The starting design was a 120-residue nanobody that sat against helices and adjoining loops of its target, an HTH arsR-type domain-containing protein from Thioclava pacifica. All structures and binding outcomes described here were predicted by computation, and none came from an assay.

Target sequence: MRILEAQEPKWRRMLLSVLSALAEPTRLEAMRLLRDGNEHCVCELMERIGATQSRMSRHMRVLKDAGLVIDRRDRQWVRYRLNPTMPAEIALVLEAIVRVGSANDRSAA

Starting nanobody sequence: QVQLQESGGGLVQPGGSLRLSCAASGSISSINLMGWYRQTPGNQRELVATIFSDGIIDYADSLKGRFTISRENAENTVYLQMNSLKPEDTAIYYCKYNDYSSGSPVKFYWGQGTQVTVSS

Predicted starting complex, target first:
């Protein structure tokens, strides 16, 4: 049966792309930092996470290609922030993922 | 399609307490995240706390223990209890509502803001 391959929904490809982008410690921590809603320059992300500029830039490109972040050129720096218009289903998955292992108090429903 | 009404801000002395409220009305989604951000002049908005429609809470690390978020789902209202207030807590506090309706892009709604002033 070729149904899954021939009729793979766009949502599945998008979800797998997102999960692949988040399955890396540096990129996951970057998303945790960006969750605060602020723009962060690549230099700031490098310092907070402990990655070189070239590695951080490559990671941020992976996140951008997955639709998780957007960038803005600010003079000679690139600034990143959470993509404010990502699909709701993806945004919900991301929100759940970035809370895993948080020091924040969780209350059960 | 979602309207947010904040209240409870005002002037308070250092060490005092305030309770902010934010009521959401309109097309309320079953899966949503409500929360509070604050902003001082010349600075970016700062996350304070969020709470999901299922009750899961997240706080900004910098505000440990002094602020408590809660919500009343029957009225789609979120509260921020602020204790031991300091002059540096002076800011405009904004309610935010994230709509996670399936099949659509995420939508963010912001309230008009309520001023909190801690004068010393």
């Amino acid at each position: 049966m070729r149904i899954l391959e021939a009729q793979e929904p766009k949502w599945r490809r998008m979800l797998l792309s997102v999960l692949s982008a988040l399955a890396e410690p540096t990129r996951l921590e970057a998303m945790r930092l960006l969750r605060d809603g602020n723009e962060h320059c690549v230099c700031e992300l490098m310092e907070r996470i402990g990655a070189t500029q070239s590695r951080m830039s490559r990671h941020m490109r992976v996140l951008k290609d997955a639709g998780l972040v957007i960038d803005r050129r600010d003079r000679q720096w690139v600034r990143y922030r959470l993509n404010p218009t990502m699909p709701a289903e993806i945004a919900l998955v991301l929100e759940a993922i970035v809370r895993v292992g948080s020091a924040n108090d969780r209350s059960a429903a | 399609q979602v309207q947010l009404q904040e209240s409870g801000g005002g002037l308070v002395q250092p060490g005092g307490s305030l309770r902010l409220s934010c009521a959401a009305s309109g097309s309320i989604s079953s899966i949503n995240l409500m929360g509070w951000y604050r902003q001082t002049p010349g600075n970016q908005r700062e996350l304070v706390a969020t709470i999901f429609s299922d009750g899961i809470i997240d706080y900004a690390d910098s505000l440990k223990g002094r602020f408590t978020i809660s919500r009343e789902n029957a009225e789609n209202t979120v509260y921020l209890q602020m204790n031991s207030l300091k002059p540096e807590d002076t800011a405009i506090y904004y309610c935010k509502y994230n709509d996670y309706s399936s099949g659509s892009p995420v939508k963010f709604y912001w309230g008009q803001g309520t001023q909190v002033t801690v004068s010393s």

Residues were numbered sequentially along each chain, not by an antibody scheme. In CDR1, Ile31 and Leu33 rested on target Leu92 and Glu95, respectively. In CDR2, Phe52 lay across target Leu92, Glu95 and Arg99, Ile56 met target Arg99, and Thr50 and Asp58 engaged target Arg35. CDR3 ran along the target from Thr85 to Leu92, while framework Tyr37 and Gln44 touched target Asp36 and Asn38.

The first step swapped isoleucine 57 to threonine in CDR2 and serine 102 to proline in CDR3, and the result ranked better than the start. Position 57 remained peripheral, with threonine only grazing target Arg99, Arg106 and Ser107. Proline rested against target Glu89, to which serine had hydrogen-bonded. Elsewhere, binder Asp58 gained contact with target Arg99, and binder Thr50 lost its hydrogen bond to target Arg35. Neither swap could be credited alone, and both entered the working design.

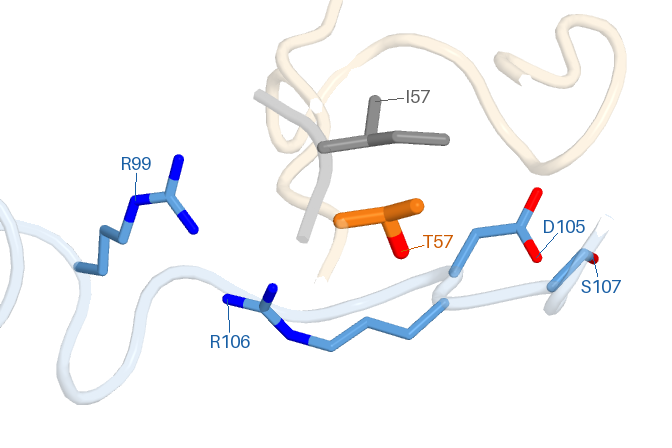
Isoleucine 57 to threonine near target Arg99, Asp105, Arg106 and Ser107, with the old side chain gray, the new one orange and target residues blue. Dashes in these pictures mark polar contacts in a single prediction; the text counts only contacts that most of the models share.

Swapping isoleucine 56 to asparagine in CDR2 and serine 104 to threonine in CDR3 gave a variant that ranked higher than the working design. Ile56 had by then only brushed target Arg99, whereas Asn56 hydrogen-bonded to it through both backbone and side chain. Thr104 kept serine's backbone hydrogen bond with target Ala88. An amide suits an arginine's hydrogen-bond donors, which offered a plausible explanation, although the swaps were not tested separately. Both were carried forward.

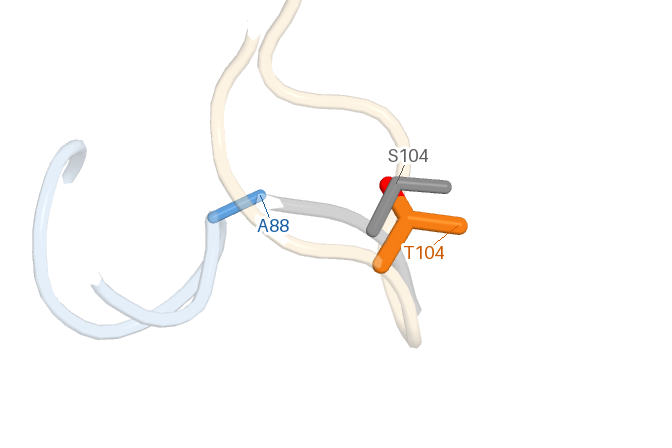
Serine 104 to threonine beside target Ala88.

The next step changed phenylalanine 52 to histidine in CDR2, and it ranked far worse. The phenyl ring had covered Leu92, Glu95 and Arg99 along one face of a target helix. The variant could not be placed reliably, so its contacts were unknown, but a smaller, more polar ring probably suited the leucine and the aliphatic stems of the charged residues less well. Phe52 was retained.

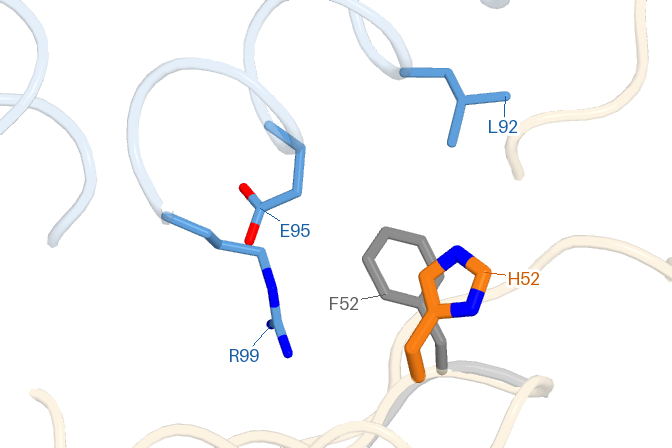
Phenylalanine 52 to histidine with target Leu92, Glu95 and Arg99.

In CDR3, tyrosine 100 to histidine was far inferior by the score. Tyrosine had lain against target Ala91 and Leu92, a nonpolar patch on the same helix, and no dependable binding arrangement emerged with histidine. The patch may have needed a broader, less polar ring than imidazole, and the swap was dropped.

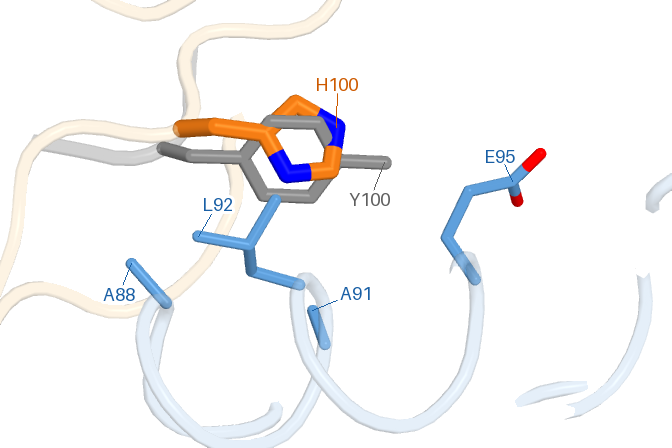
Tyrosine 100 to histidine, overlaid on the earlier pose, with target Ala88, Ala91, Leu92 and Glu95.

Changing aspartate 58 to tyrosine in CDR2 was expected to reduce affinity greatly. In the working design, Asp58 formed salt bridges with target Arg35 and Arg106, leaned on target Arg99 and hydrogen-bonded to target Ser102. Tyrosine merely lay against target Arg35 and Ser102. A bulky neutral ring apparently fitted this basic site poorly, despite a new hydrogen bond between the backbone of binder Thr57 and target Arg99. Aspartate stayed.

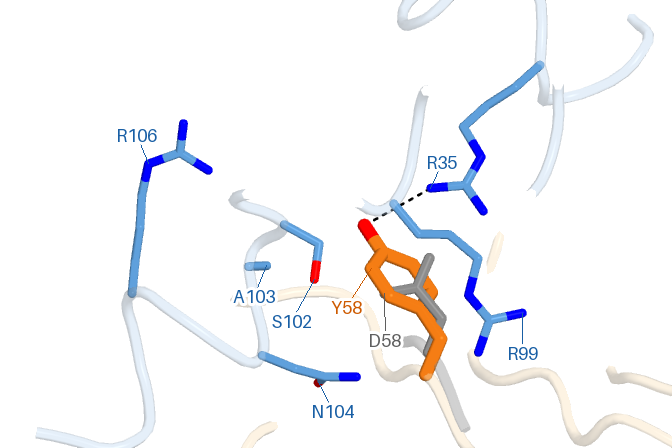
Aspartate 58 to tyrosine among target Arg35, Arg99, Ser102 and Arg106.

A step combining aspartate 58 to alanine with tyrosine 100 to leucine ranked far lower and was discarded. The complex could not be modelled with confidence. Alanine lacked the charge that had paired with the target arginines, and leucine lacked the ring that had covered target Ala91 and Leu92, but their shares of the loss could not be separated.

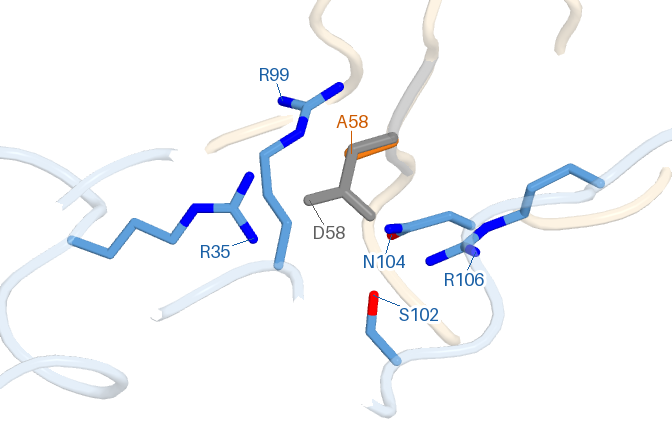
Aspartate 58 to alanine, overlaid on the earlier pose, with target Arg35, Arg99, Ser102 and Arg106.

Tyrosine 100 to valine, made alone, ranked far worse and left the nanobody without a trustworthy placement. Valine is nonpolar, like target Ala91 and Leu92, but it is short and branches close to the backbone. Hydrophobicity thus seemed insufficient without the reach or flat face of tyrosine, which was kept.

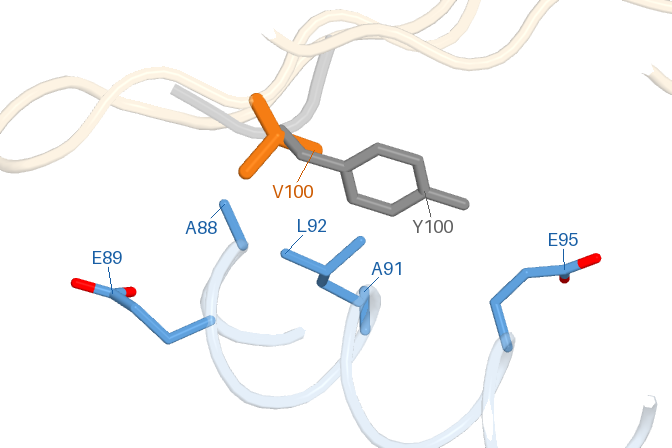
Tyrosine 100 to valine, overlaid on the earlier pose, near target Ala88, Ala91, Leu92 and Glu95.

With threonine 104 to phenylalanine in CDR3, the ranking was essentially unchanged. The backbone hydrogen bond with target Ala88 persisted, and binder Tyr100 gained a contact with that alanine to no evident benefit. Position 104 engaged the target through its main chain, which probably explained why a much larger side chain was tolerated. The working design kept threonine.

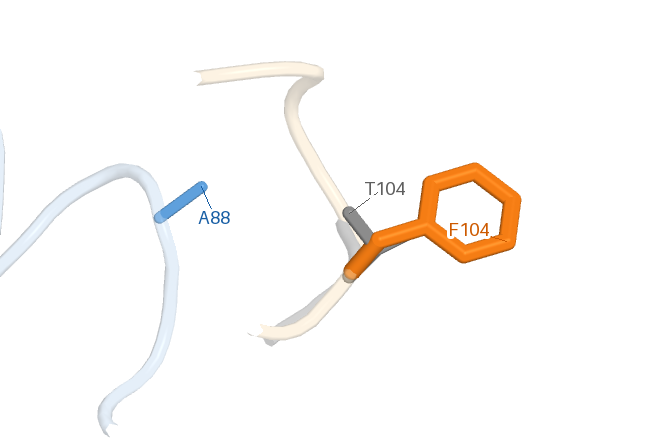
Threonine 104 to phenylalanine beside target Ala88.

The swap of aspartate 58 to asparagine was inferior by the score and was not adopted. Asparagine hydrogen-bonded to target Arg35 and Ser102 and still touched target Arg99, which also gained a hydrogen bond to the backbone of binder Thr57. However, the salt bridges to target Arg35 and Arg106 were gone. Because asparagine nearly matches aspartate in shape, the comparison suggested that the negative charge itself mattered.

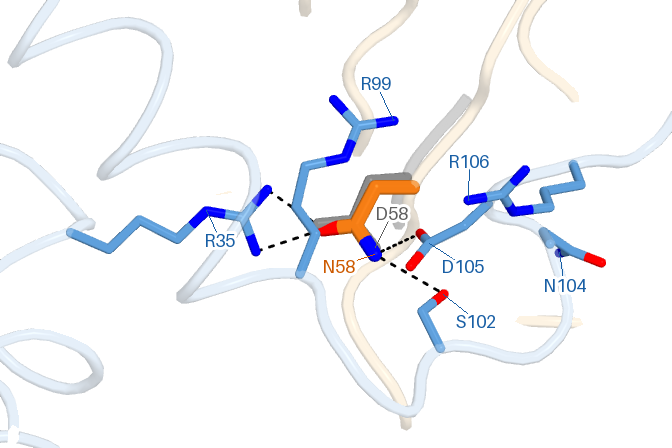
Aspartate 58 to asparagine among target Arg35, Arg99, Ser102 and Arg106.

At the same position, aspartate 58 to threonine ranked lower than the working design. Threonine preserved only the contact with target Arg99, giving up the salt bridges and the hydrogen bond to target Ser102. Like asparagine, it cost less than tyrosine, suggesting that bulk added a penalty beyond the lost charge. Asp58 was again retained.

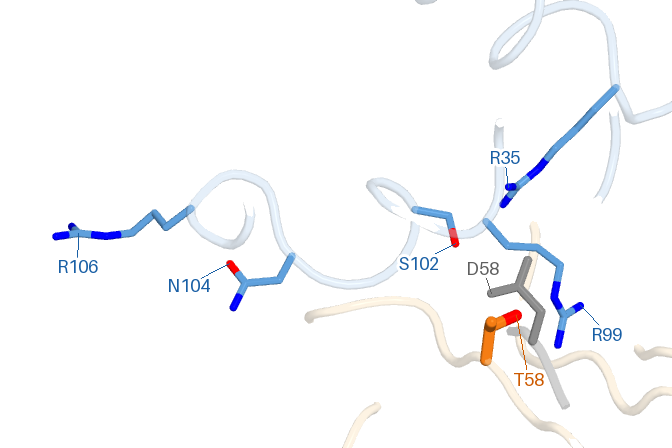
Aspartate 58 to threonine with target Arg35, Arg99, Ser102 and Arg106.

Aspartate 99 to isoleucine, in the nanobody's CDR3, was expected to reduce affinity sharply and was set aside. The aspartate had scarcely reached target Ala88, and the variant had no reliable bound model, so the contacts did not explain the result. One possibility was that Asp99 helped shape the loop that presented its neighbour, Tyr100.

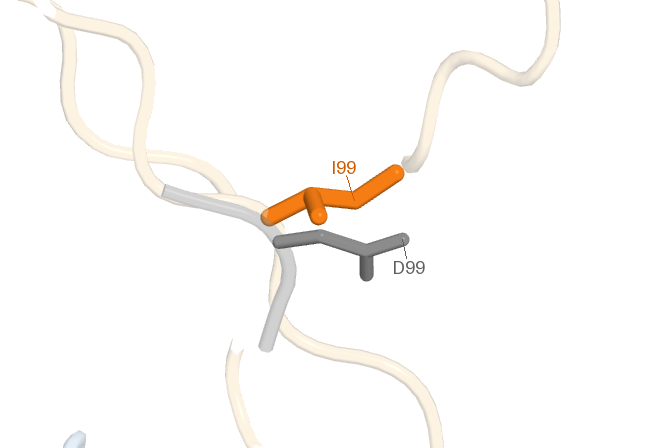
Aspartate 99 to isoleucine, with no target residue near enough to be drawn.

Phenylalanine 52 to histidine was then paired with aspartate 58 to glycine, and the variant ranked far worse. No convincing complex was obtained. The pair removed both the phenyl ring on the target helix and the carboxylate between target Arg35 and Arg106. Since His52 alone had already caused a large drop, the step said little about glycine, and neither swap was kept.

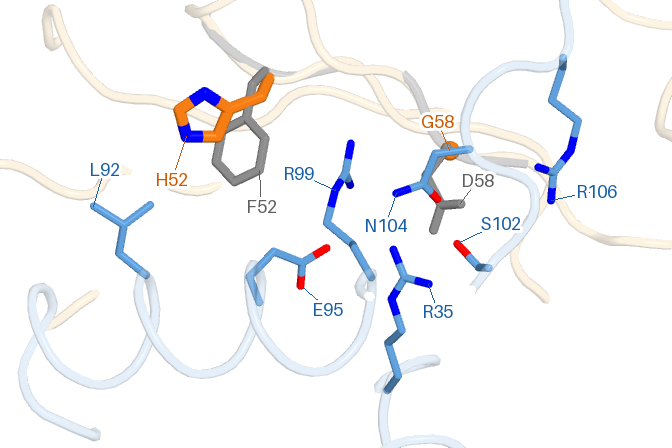
Phenylalanine 52 to histidine and aspartate 58 to glycine, overlaid on the earlier pose, with target Arg35, Leu92, Glu95, Arg99 and Arg106.

Two CDR3 swaps, tyrosine 100 to methionine and threonine 104 to tryptophan, were together far inferior by the score. The model was too uncertain to show whether the contacts with target Ala88, Ala91 and Leu92 survived. The earlier tolerance of Phe104 made the loss of tyrosine the likelier cause, although tryptophan could also have contributed. Both were discarded.

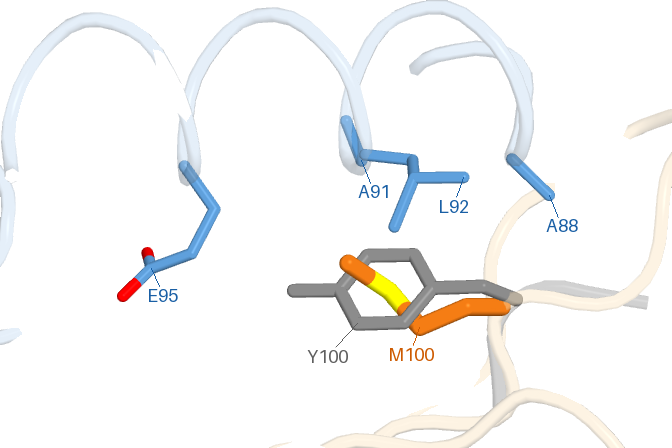
Tyrosine 100 to methionine with target Ala88, Ala91, Leu92 and Glu95.

The variant carrying proline 102 to glutamate and threonine 104 to isoleucine ranked far lower and was not pursued. Proline had rested on target Glu89 and threonine had bonded to the backbone of target Ala88, but their replacements could not be positioned with confidence. Repulsion between the new glutamate and target Glu89 was a reasonable inference, though an effect of isoleucine was not excluded.

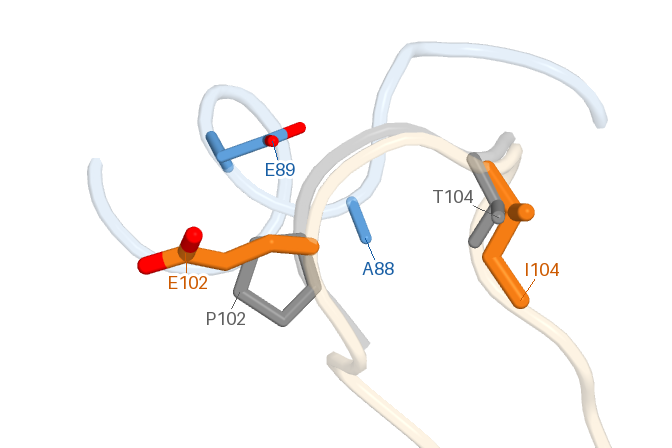
Proline 102 to glutamate and threonine 104 to isoleucine beside target Ala88 and Glu89.

Swapping tyrosine 100 to aspartate was expected to reduce affinity by a wide margin, and it yielded no credible bound arrangement. A short carboxylate would offer little to nonpolar target Ala91 and Leu92, and it might be repelled by target Glu89 and Glu95 nearby. Tyrosine remained in the working design.

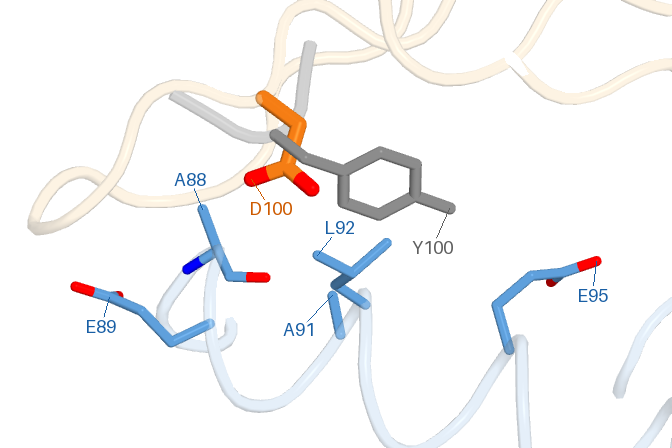
Tyrosine 100 to aspartate, overlaid on the earlier pose, with target Glu89, Ala91, Leu92 and Glu95.

Aspartate 99 to glutamate, together with valine 106 to serine in the same loop, ranked far worse. Val106 had made a backbone hydrogen bond with target Met86 and rested on target Ala91, whereas Asp99 had only skimmed target Ala88. The variant's placement was unresolved. Serine may have given up useful nonpolar contact, or the longer acid may have disturbed the loop, and neither was carried forward.

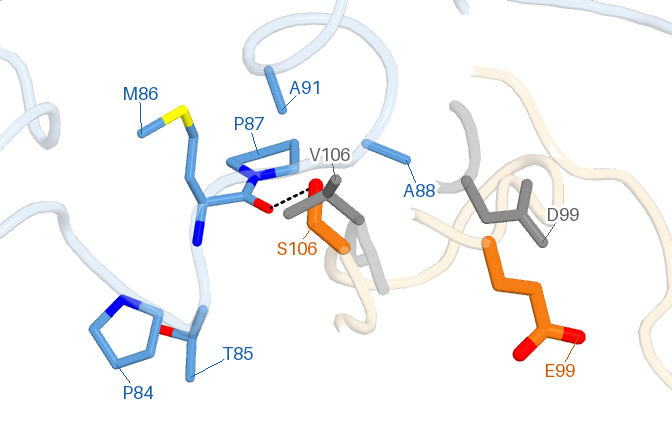
Aspartate 99 to glutamate and valine 106 to serine, with target Pro84 through Ala88 and Ala91.

Proline 102 to leucine ranked about level with the working design. Leucine lay against target Glu89 much as proline had, suggesting that proline's rigid ring was not essential and that another nonpolar side chain could serve. With no clear gain, proline stayed.

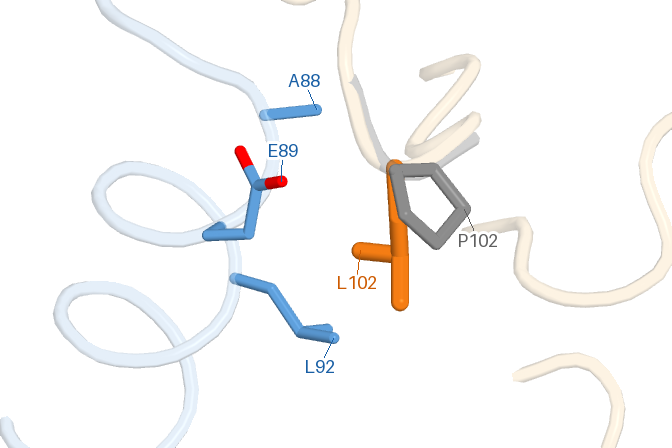
Proline 102 to leucine near target Ala88, Glu89 and Leu92.

Further along CDR3, proline 105 to leucine was superior by the score and joined the working design. Both residues sat against Thr85 in a target loop, so no new partner at this position explained the gain. Leucine may have covered the threonine more fully, or removing proline may have eased the backbone between binder Thr104 and Val106, both of which hydrogen-bonded to the target's main chain.

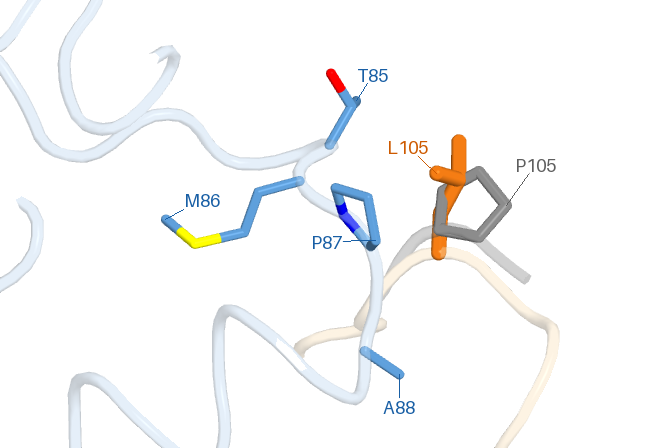
Proline 105 to leucine alongside target Thr85, Met86, Pro87 and Ala88.

On that background, aspartate 58 to serine with tyrosine 100 to isoleucine ranked far lower. Asp58 had held a salt bridge to target Arg35 and contacts with target Arg99 and Ser102, while Tyr100 had covered target Ala91 and Leu92. The variant gave no dependable complex. The result agreed with the earlier losses of charge and ring without isolating either, and both swaps were rejected.

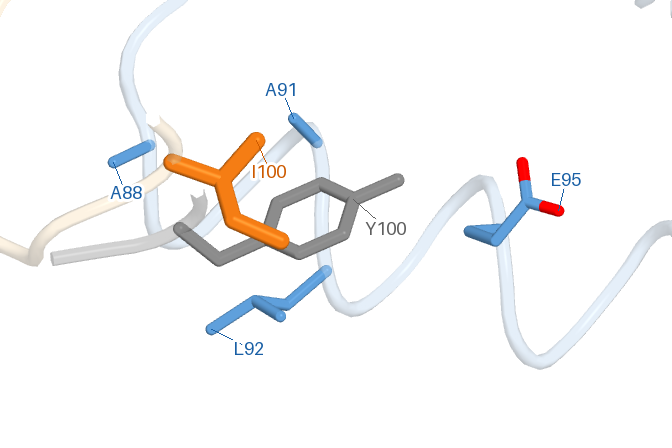
Tyrosine 100 to isoleucine with target Ala88, Ala91, Leu92 and Glu95.

The best design overall therefore carried Asn56, Thr57, Pro102, Thr104 and Leu105. It ranked far better than the start, and its interface was predicted with moderate confidence.

Final nanobody sequence: QVQLQESGGGLVQPGGSLRLSCAASGSISSINLMGWYRQTPGNQRELVATIFSDGNTDYADSLKGRFTISRENAENTVYLQMNSLKPEDTAIYYCKYNDYSPGTLVKFYWGQGTQVTVSS

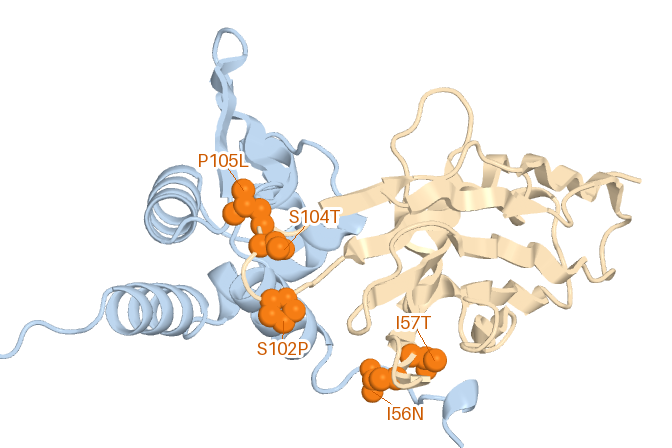
The whole final complex, with the target pale blue, the binder pale orange and side chains that differ from the start shown as orange spheres.

Taken together, the predictions favored a binder that laid large aromatic rings, Phe52 and Tyr100, on the target helix around Leu92. They also favored a compact acid at binder position 58 facing target Arg35 and nearby arginines. Polar Asn56, which bonded to target Arg99, was part of a favored pair of swaps. In CDR3, the preferred arrangement had positions 104 and 106 pairing with the target backbone at Ala88 and Met86, and leucine at 105 against target Thr85. Binder position 104 accepted threonine or phenylalanine, and 102 accepted proline or leucine. The predictions argued against histidine at binder position 52, smaller or nonaromatic residues at 100, neutral and especially bulky residues at 58, and replacing Asp99 despite its slight contact. More tentatively, because the evidence came from paired swaps, they disfavored an acid at binder position 102 beside target Glu89 and a small polar residue in place of binder Val106.